Recognition of an EVE domain protein by a helical minibinder

A binder at this site must meet two kinds of chemistry at once. The target, an EVE domain-containing protein from an unclassified Conexibacter, presents a run of arginines, charged and well hydrated, beside a patch of tryptophan, proline, histidine and leucine. An 88-residue minibinder spans both with two helices.

Target sequence: MSTTWVLTCSPENYAATRAHAFGAIGIKQRNRRRASRIAVDDRVVLYLTGLQELAASVVVTGALTPNDELIWPDRSGTIDIYPWRFPTRPEHVPDEAEWIPAATLVDALDHIQKWPRAHWTLAFQGQLRPVSAHDEQVLVERLRAAETATVGS

Starting binder: SEMDPEDVQQQIYDLTGLLKAISRIIRALYREIRETRARGSSPGNRARVADLFRQIRELERLAIRFSRRLRELLPMRARNRREEAARQ

Co-folded model of the target and the binder:
């Protein structure tokens, strides 16, 4: 049985992931231990900080490996900010106009409901966490619907 | 009980980040209290201020829980670092 994870990234780092055709997702060194629990065929949903929106889902296709290929440059432009990567393939990738405001999910997601409702953004503090089977269904259906709306426009 | 040193460090990072986020939110809530009081002491403004203090108290309870857990983890990290140094 596969697990669904929510990975938090900046809009800038998301743009770099998208420019790389969603072929990989990056993991910070401090999260390597938690990330080692991610298996092939697990899903990763991408949450954008600042905008507080869910943008896409990808499926993990290989093991966590060290890699320094320059995809997500630091401020100097010479060093990658993510020393660990999973190879992935895109699952649902709606246009920016259809990204899902996480605020619309505060009453639907178990993950959010255990935090103070007025401060639900605490649920997304940190880079990475698994979600329940219930939350997986909510996230996947919303992303699939957003992708369908993208195509139909 | 014995935790993997990387699990200890991961939890310390997570809790520290959460505590910083809570502190930032509480600071913003106190700023809103000051601004609301500056608009006057109408019944609506007093009710808003009471709600903002209620939110602060809820966040403070979370911060106490997270701080208590952090205090449990920091000695474990110190022990792990001493053991690592001794192996060199």
């Amino acid at each position: 049985m596969s697990t669904t994870w929510v990975l938090t990234c900046s809009p800038e780092n998301y743009a770099a992931t998208r420019a790389h055709a969603f072929g990989a997702i990056g993991i910070k060194q401090r999260n390597r231990r938690r990330a080692s629990r991610i298996a092939v065929d697990d899903r990763v949903v991408l949450y954008l900080t600042g905008l507080q929106e869910l943008a896409a889902s990808v499926v993990v296709t290989g093991a966590l490996t060290p890699n320094d290929e320059l995809i997500w440059p630091d401020r100097s432009g010479t060093i990658d900010i993510y020393p660990w990567r999973f190879p992935t393939r895109p699952e649902h990738v709606p246009d920016e106009a259809e990204w899902i405001p996480a605020a619309t999910l505060v009453d639907a997601l178990d993950h959010i409901q255990k935090w103070p409702r007025a401060h639900w953004t605490l649920a997304f503090q940190g880079q990475l966490r698994p979600v329940s089977a219930h939350d997986e269904q909510v996230l996947v259906e919303r992303l699939r619907a957003a992708e369908t709306a993208t195509v139909g426009s | 009980s014995e935790m993997d040193p990387e699990d200890v460090q991961q939890q310390i990072y997570d809790l520290t980040g959460l505590l910083k986020a809570i502190s930032r939110i509480i600071r913003a809530l106190y700023r809103e209290i000051r601004e609301t009081r500056a608009r006057g002491s109408s019944p609506g403004n007093r009710a808003r201020v009471a709600d903002l203090f209620r939110q602060i108290r809820e966040l403070e309870r979370l911060a106490i829980r997270f701080s208590r857990r952090l205090r449990e983890l920091l000695p474990m990290r110190a022990r792990n670092r001493r053991e690592e140094a001794a192996r060199q």

In the starting design, the beginning of helix 1 and the loop before it face the target's basic stretch, Arg30 to Arg34. The later turns of helix 1 join helix 2 over the target's Trp115, Pro116, His119 and Leu122. All structures are computed, and each change in binding reflects how a structure prediction model rates the interface, not a measurement. Every mutant is made from and compared with the best binder so far, called the reference.

Changing Ile64 to Thr, in helix 2, is predicted to strengthen binding. Neither side chain keeps a lasting contact with the target, so the contacts do not explain the gain. Thr64 enters the reference.

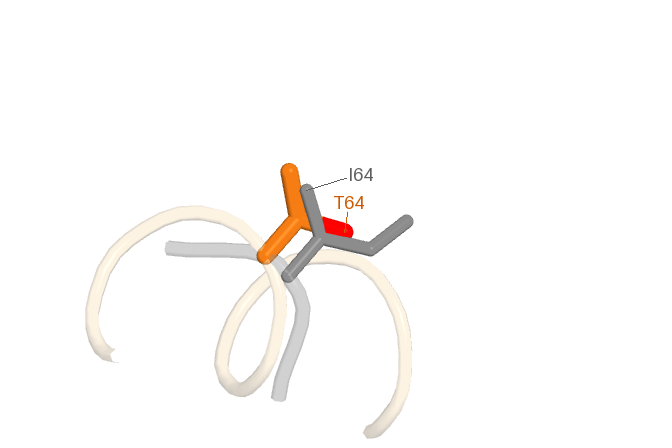
Ile64 to Thr, with the old side chain gray and the new one orange; target residues, blue in close-ups, are too distant to appear here. These views use one predicted model apiece and draw its polar contacts as dashes; only those that persist from model to model count as bonds in the text.

A mutant combining Leu18 to Val with Phe66 to Leu scores below the reference. In helix 1, valine still lies against the target's Trp115 and Gln125, but in helix 2 Leu66 loses the contact that phenylalanine makes with Trp115. The binder's Leu62 now touches that tryptophan. Two smaller side chains probably cover the indole ring less well, although the blame cannot be divided between them. Neither is kept.

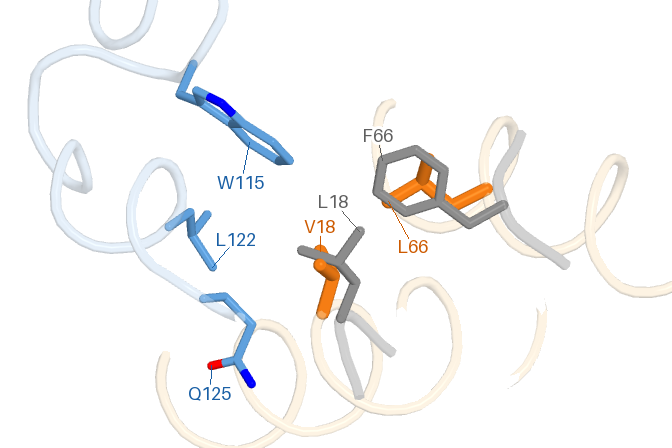
Leu18 to Val and Phe66 to Leu, with target residues Trp115, Leu122 and Gln125.

With Glu58 to Gln, predicted binding is reduced. This helix 2 residue rests on the target's Pro116 in either form. Since the shape changes little, the lost negative charge may matter through longer-range attraction to a basic site. Glu58 stays.

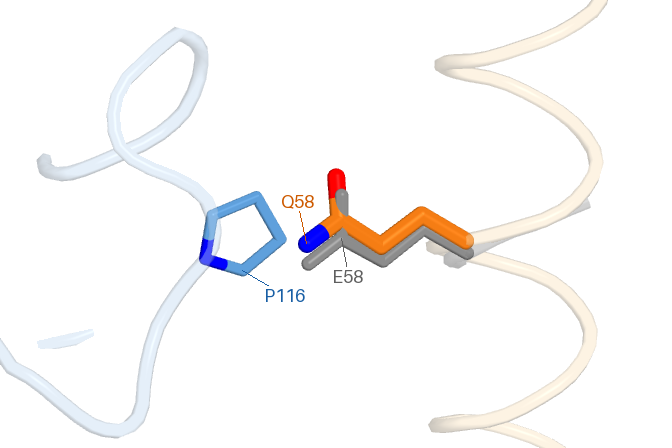
Glu58 to Gln beside the target's Pro116.

The edit Leu18 to Tyr is expected to enhance affinity. Tyrosine keeps the same target partners, Trp115 and Gln125, and the binder's Leu62 gains contact with Trp115. That added contact also appears in the lower-scoring Val18 double mutant, so the likelier cause is the broad aromatic ring, which suits the flat faces of an indole and an amide. Tyr18 is carried forward.

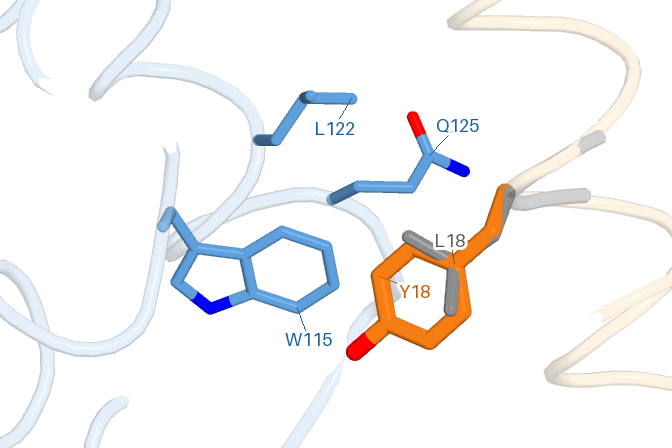
Leu18 to Tyr among target residues Trp115, Leu122 and Gln125.

Made together, Gln11 to Glu and Asn80 to Gln improve predicted binding. Neither position, in helix 1 and helix 2 respectively, steadily touches the target before or after. Elsewhere, the binder's Gln55 regains a contact with the target's Ala118 seen in the starting design. Extra negative charge may complement the arginines, but neither edit is tested alone. Both join the reference.

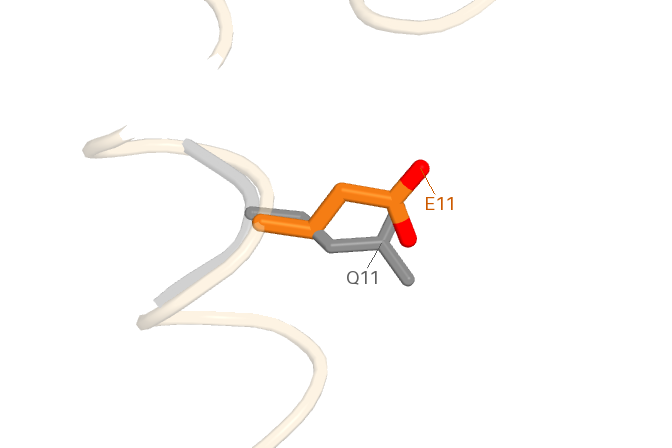
Gln11 to Glu, with no target residue near enough to be shown.

Replacing Asp14 with Glu is predicted to weaken binding. Either acid forms a salt bridge from helix 1 to the target's Arg34, but in the mutant the binder's Gln10 loses its hydrogen bonds to the target backbone at Arg30 and Arg34. The extra methylene seems to preserve the ion pair at the expense of the fit one helical turn away. Asp14 is retained.

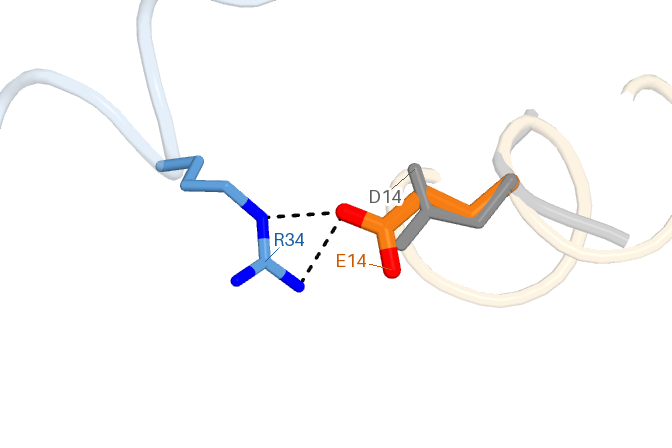
Asp14 to Glu opposite the target's Arg34.

The Gln55 to Glu mutant is inferior by the score and is set aside. Like glutamine, glutamate at this helix 2 position leans on the target's Ala118 and hydrogen bonds to His119, so the contacts offer no clear cause. A charged group may pay more to shed its water while making no additional bond.

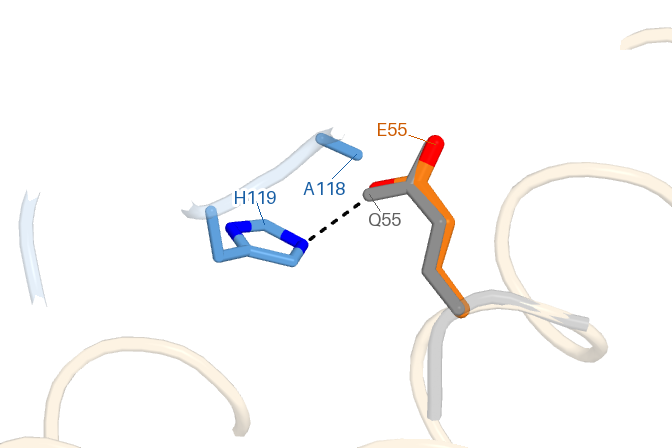
Gln55 to Glu with the target's Ala118 and His119.

Pairing Asp4 to Trp with Asp14 to Tyr greatly reduces predicted binding. Trp4, in the binder's opening loop, only grazes the target's Arg33, with which aspartate forms a salt bridge. Tyr14 gives up the bridge to Arg34, instead lying against the target's Asn31, Arg34 and Gly126 and hydrogen bonding to Asn31 and the Leu128 backbone. The binder's Asp7 also settles against Arg33. These new contacts apparently cannot repay the lost ion pairs, though each edit's share is unknown. Both aspartates stay.

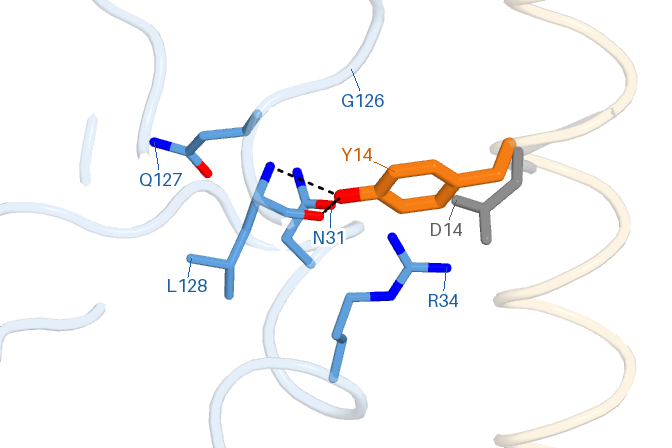
Asp14 to Tyr with target residues Asn31, Arg34, Gly126, Gln127 and Leu128.

For Gln55 to Ser, expected affinity falls, and the reference stands. Serine scarcely reaches the target's Ala118 and His119, and the hydrogen bond to the histidine disappears. Taken with the glutamate result, this suggests that the position needs both glutamine's length and its neutral amide.

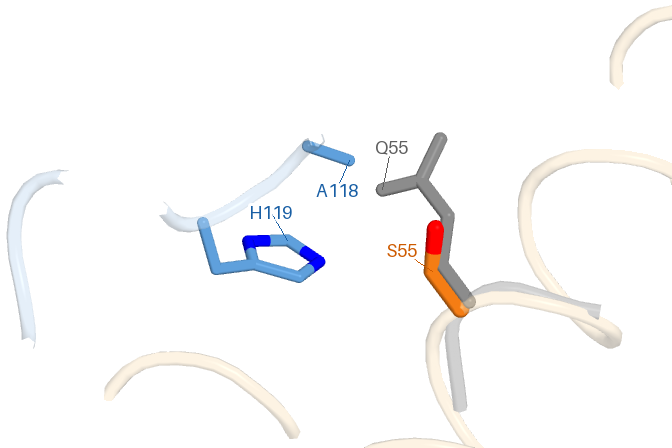
Gln55 to Ser near the target's Ala118 and His119.

Asp14 to Leu scores far below the reference and is dropped. Leucine merely brushes the target's Arg34 and cannot pair with its charge. The binder's Gln10 loses its packing against Arg34 and its hydrogen bonds to the target backbone. It bonds to the target's Asn31 instead, and the binder's Asp4 adds packing against Arg33. With glutamate, tyrosine and leucine all appearing in lower-scoring mutants, a short carboxylate seems the best match here.

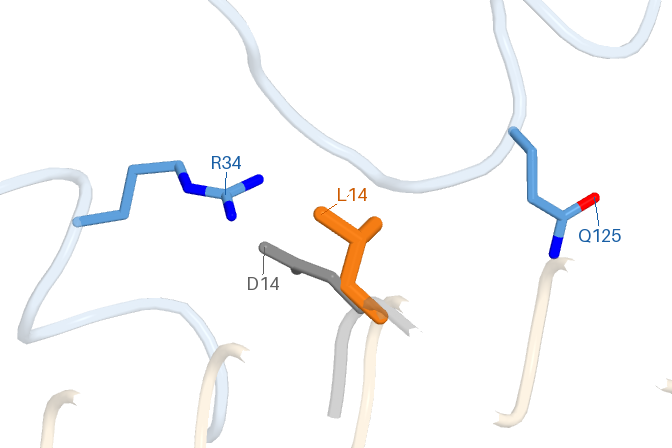
Asp14 to Leu with the target's Arg34 and Gln125.

The combination of Glu6 to Gln and Tyr13 to Asp, both in helix 1, is predicted to weaken binding sharply. Gln6 still touches the target's Arg33 but lacks glutamate's salt bridges to Arg32 and Arg33. Asp13 loses the tyrosine's contact with the target's Arg30, and the binder's Gln10 again releases the target backbone. Net charge is unchanged, which suggests that placement of the acids matters, although the missing ring could also be responsible. Neither edit is adopted.

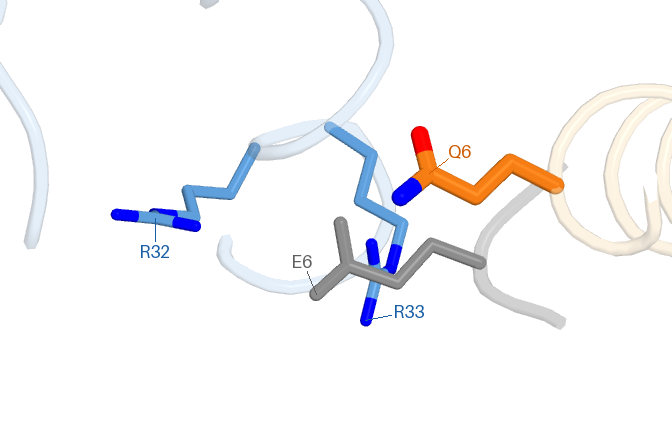
Glu6 to Gln facing the target's Arg32 and Arg33.

Predicted binding is reduced by Tyr13 to Leu. Leucine still lies against the target's Arg30 and even adds a hydrogen bond to it through the binder's backbone. The aromatic ring may be the better partner because it can attract a guanidinium group as an aliphatic chain cannot. Tyr13 remains.

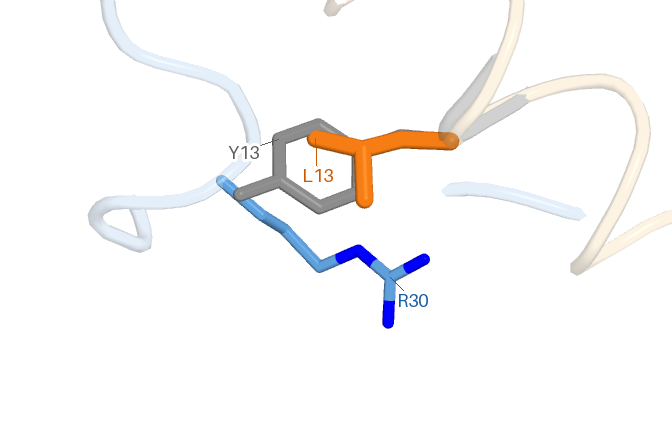
Tyr13 to Leu alongside the target's Arg30.

Phe66 to Val is expected to reduce affinity. Valine makes no lasting contact with the target's Trp115, and the binder's Gln55 slips from the target's Ala118. Leucine at position 66 also fails to hold the tryptophan, so phenylalanine's reach, and perhaps its aromatic character, appears useful. The reference keeps Phe66.

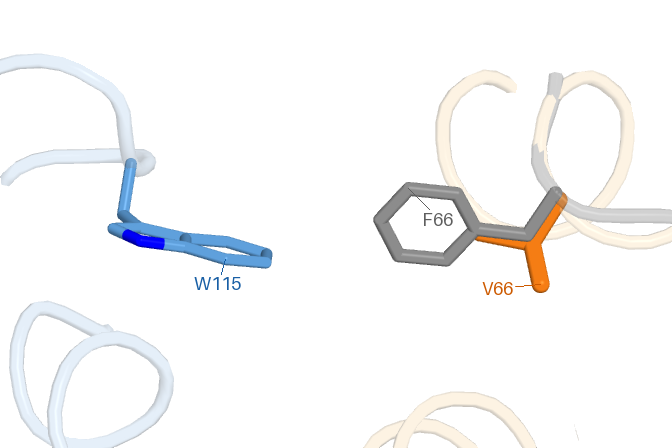
Phe66 to Val with the target's Trp115.

Leu62 to Phe leaves predicted binding essentially unchanged. Both side chains extend from helix 2 to the target's Trp115 and Pro116, so there seems to be room for a ring but no reward for it. Leu62 is left in place.

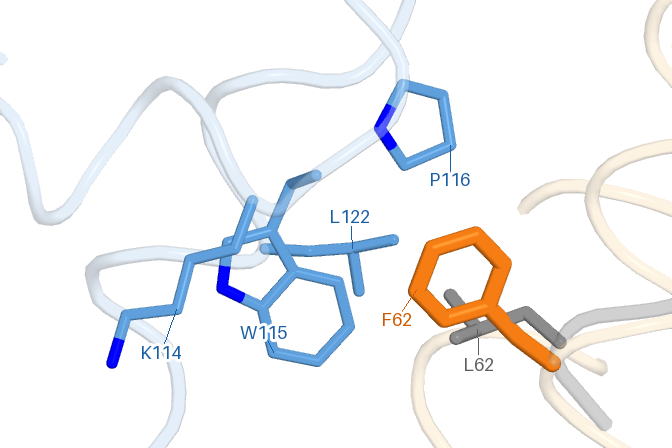
Leu62 to Phe with target residues Lys114, Trp115, Pro116 and Leu122.

The helix 1 mutant Ala21 to Arg scores below the reference and is not kept. Where alanine simply touches the target's Gln125, arginine hydrogen bonds to Thr121 and Gln125 and rests on Leu122. However, the binder's Gln10 loses its bond to the backbone of the target's Arg34. The long side chain may shift the helix, or its positive charge may be unwelcome at this basic site.

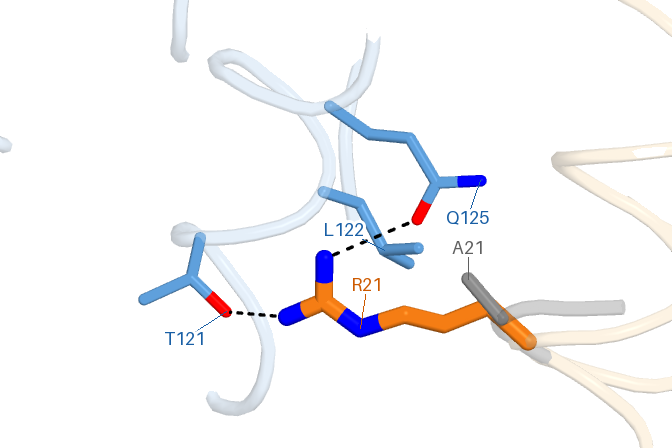
Ala21 to Arg with the target's Thr121, Leu122 and Gln125.

The best design overall carries Gln11 to Glu, Leu18 to Tyr, Ile64 to Thr and Asn80 to Gln. Its predicted binding is greatly improved over the start, and its interface is modelled with confidence. Of the new residues, only Tyr18 steadily contacts the target.

Final binder: SEMDPEDVQQEIYDLTGYLKAISRIIRALYREIRETRARGSSPGNRARVADLFRQIRELERLATRFSRRLRELLPMRARQRREEAARQ

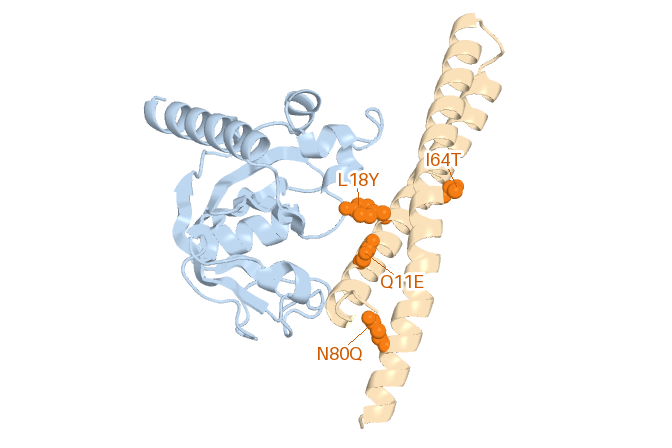
The whole final complex, with the target pale blue, the binder pale orange and the side chains that differ from the start as orange spheres.

Against the target's arginines, the predictions favor well-placed acids: binder Asp4, Glu6 and Asp7 shared among Arg32, Arg33 and Arg37, and most clearly the short Asp14 at Arg34. Beside them, the binder's Gln10 bonds to the target backbone and Tyr13 offers a ring to Arg30. Around the target's Trp115 they favor aromatic residues at binder positions 18 and 66, with leucine or phenylalanine at 62. They also prefer a small Ala21, a neutral Gln55 and an acidic Glu58. The binder's nonpolar Ile22, Ile25, Leu29 and Leu59 cover the target's His119 and Leu122, but remain untested. The changes to avoid are removing interface acids, lengthening Asp14, shrinking the aromatic side chains, and introducing arginine at 21 or glutamate at 55.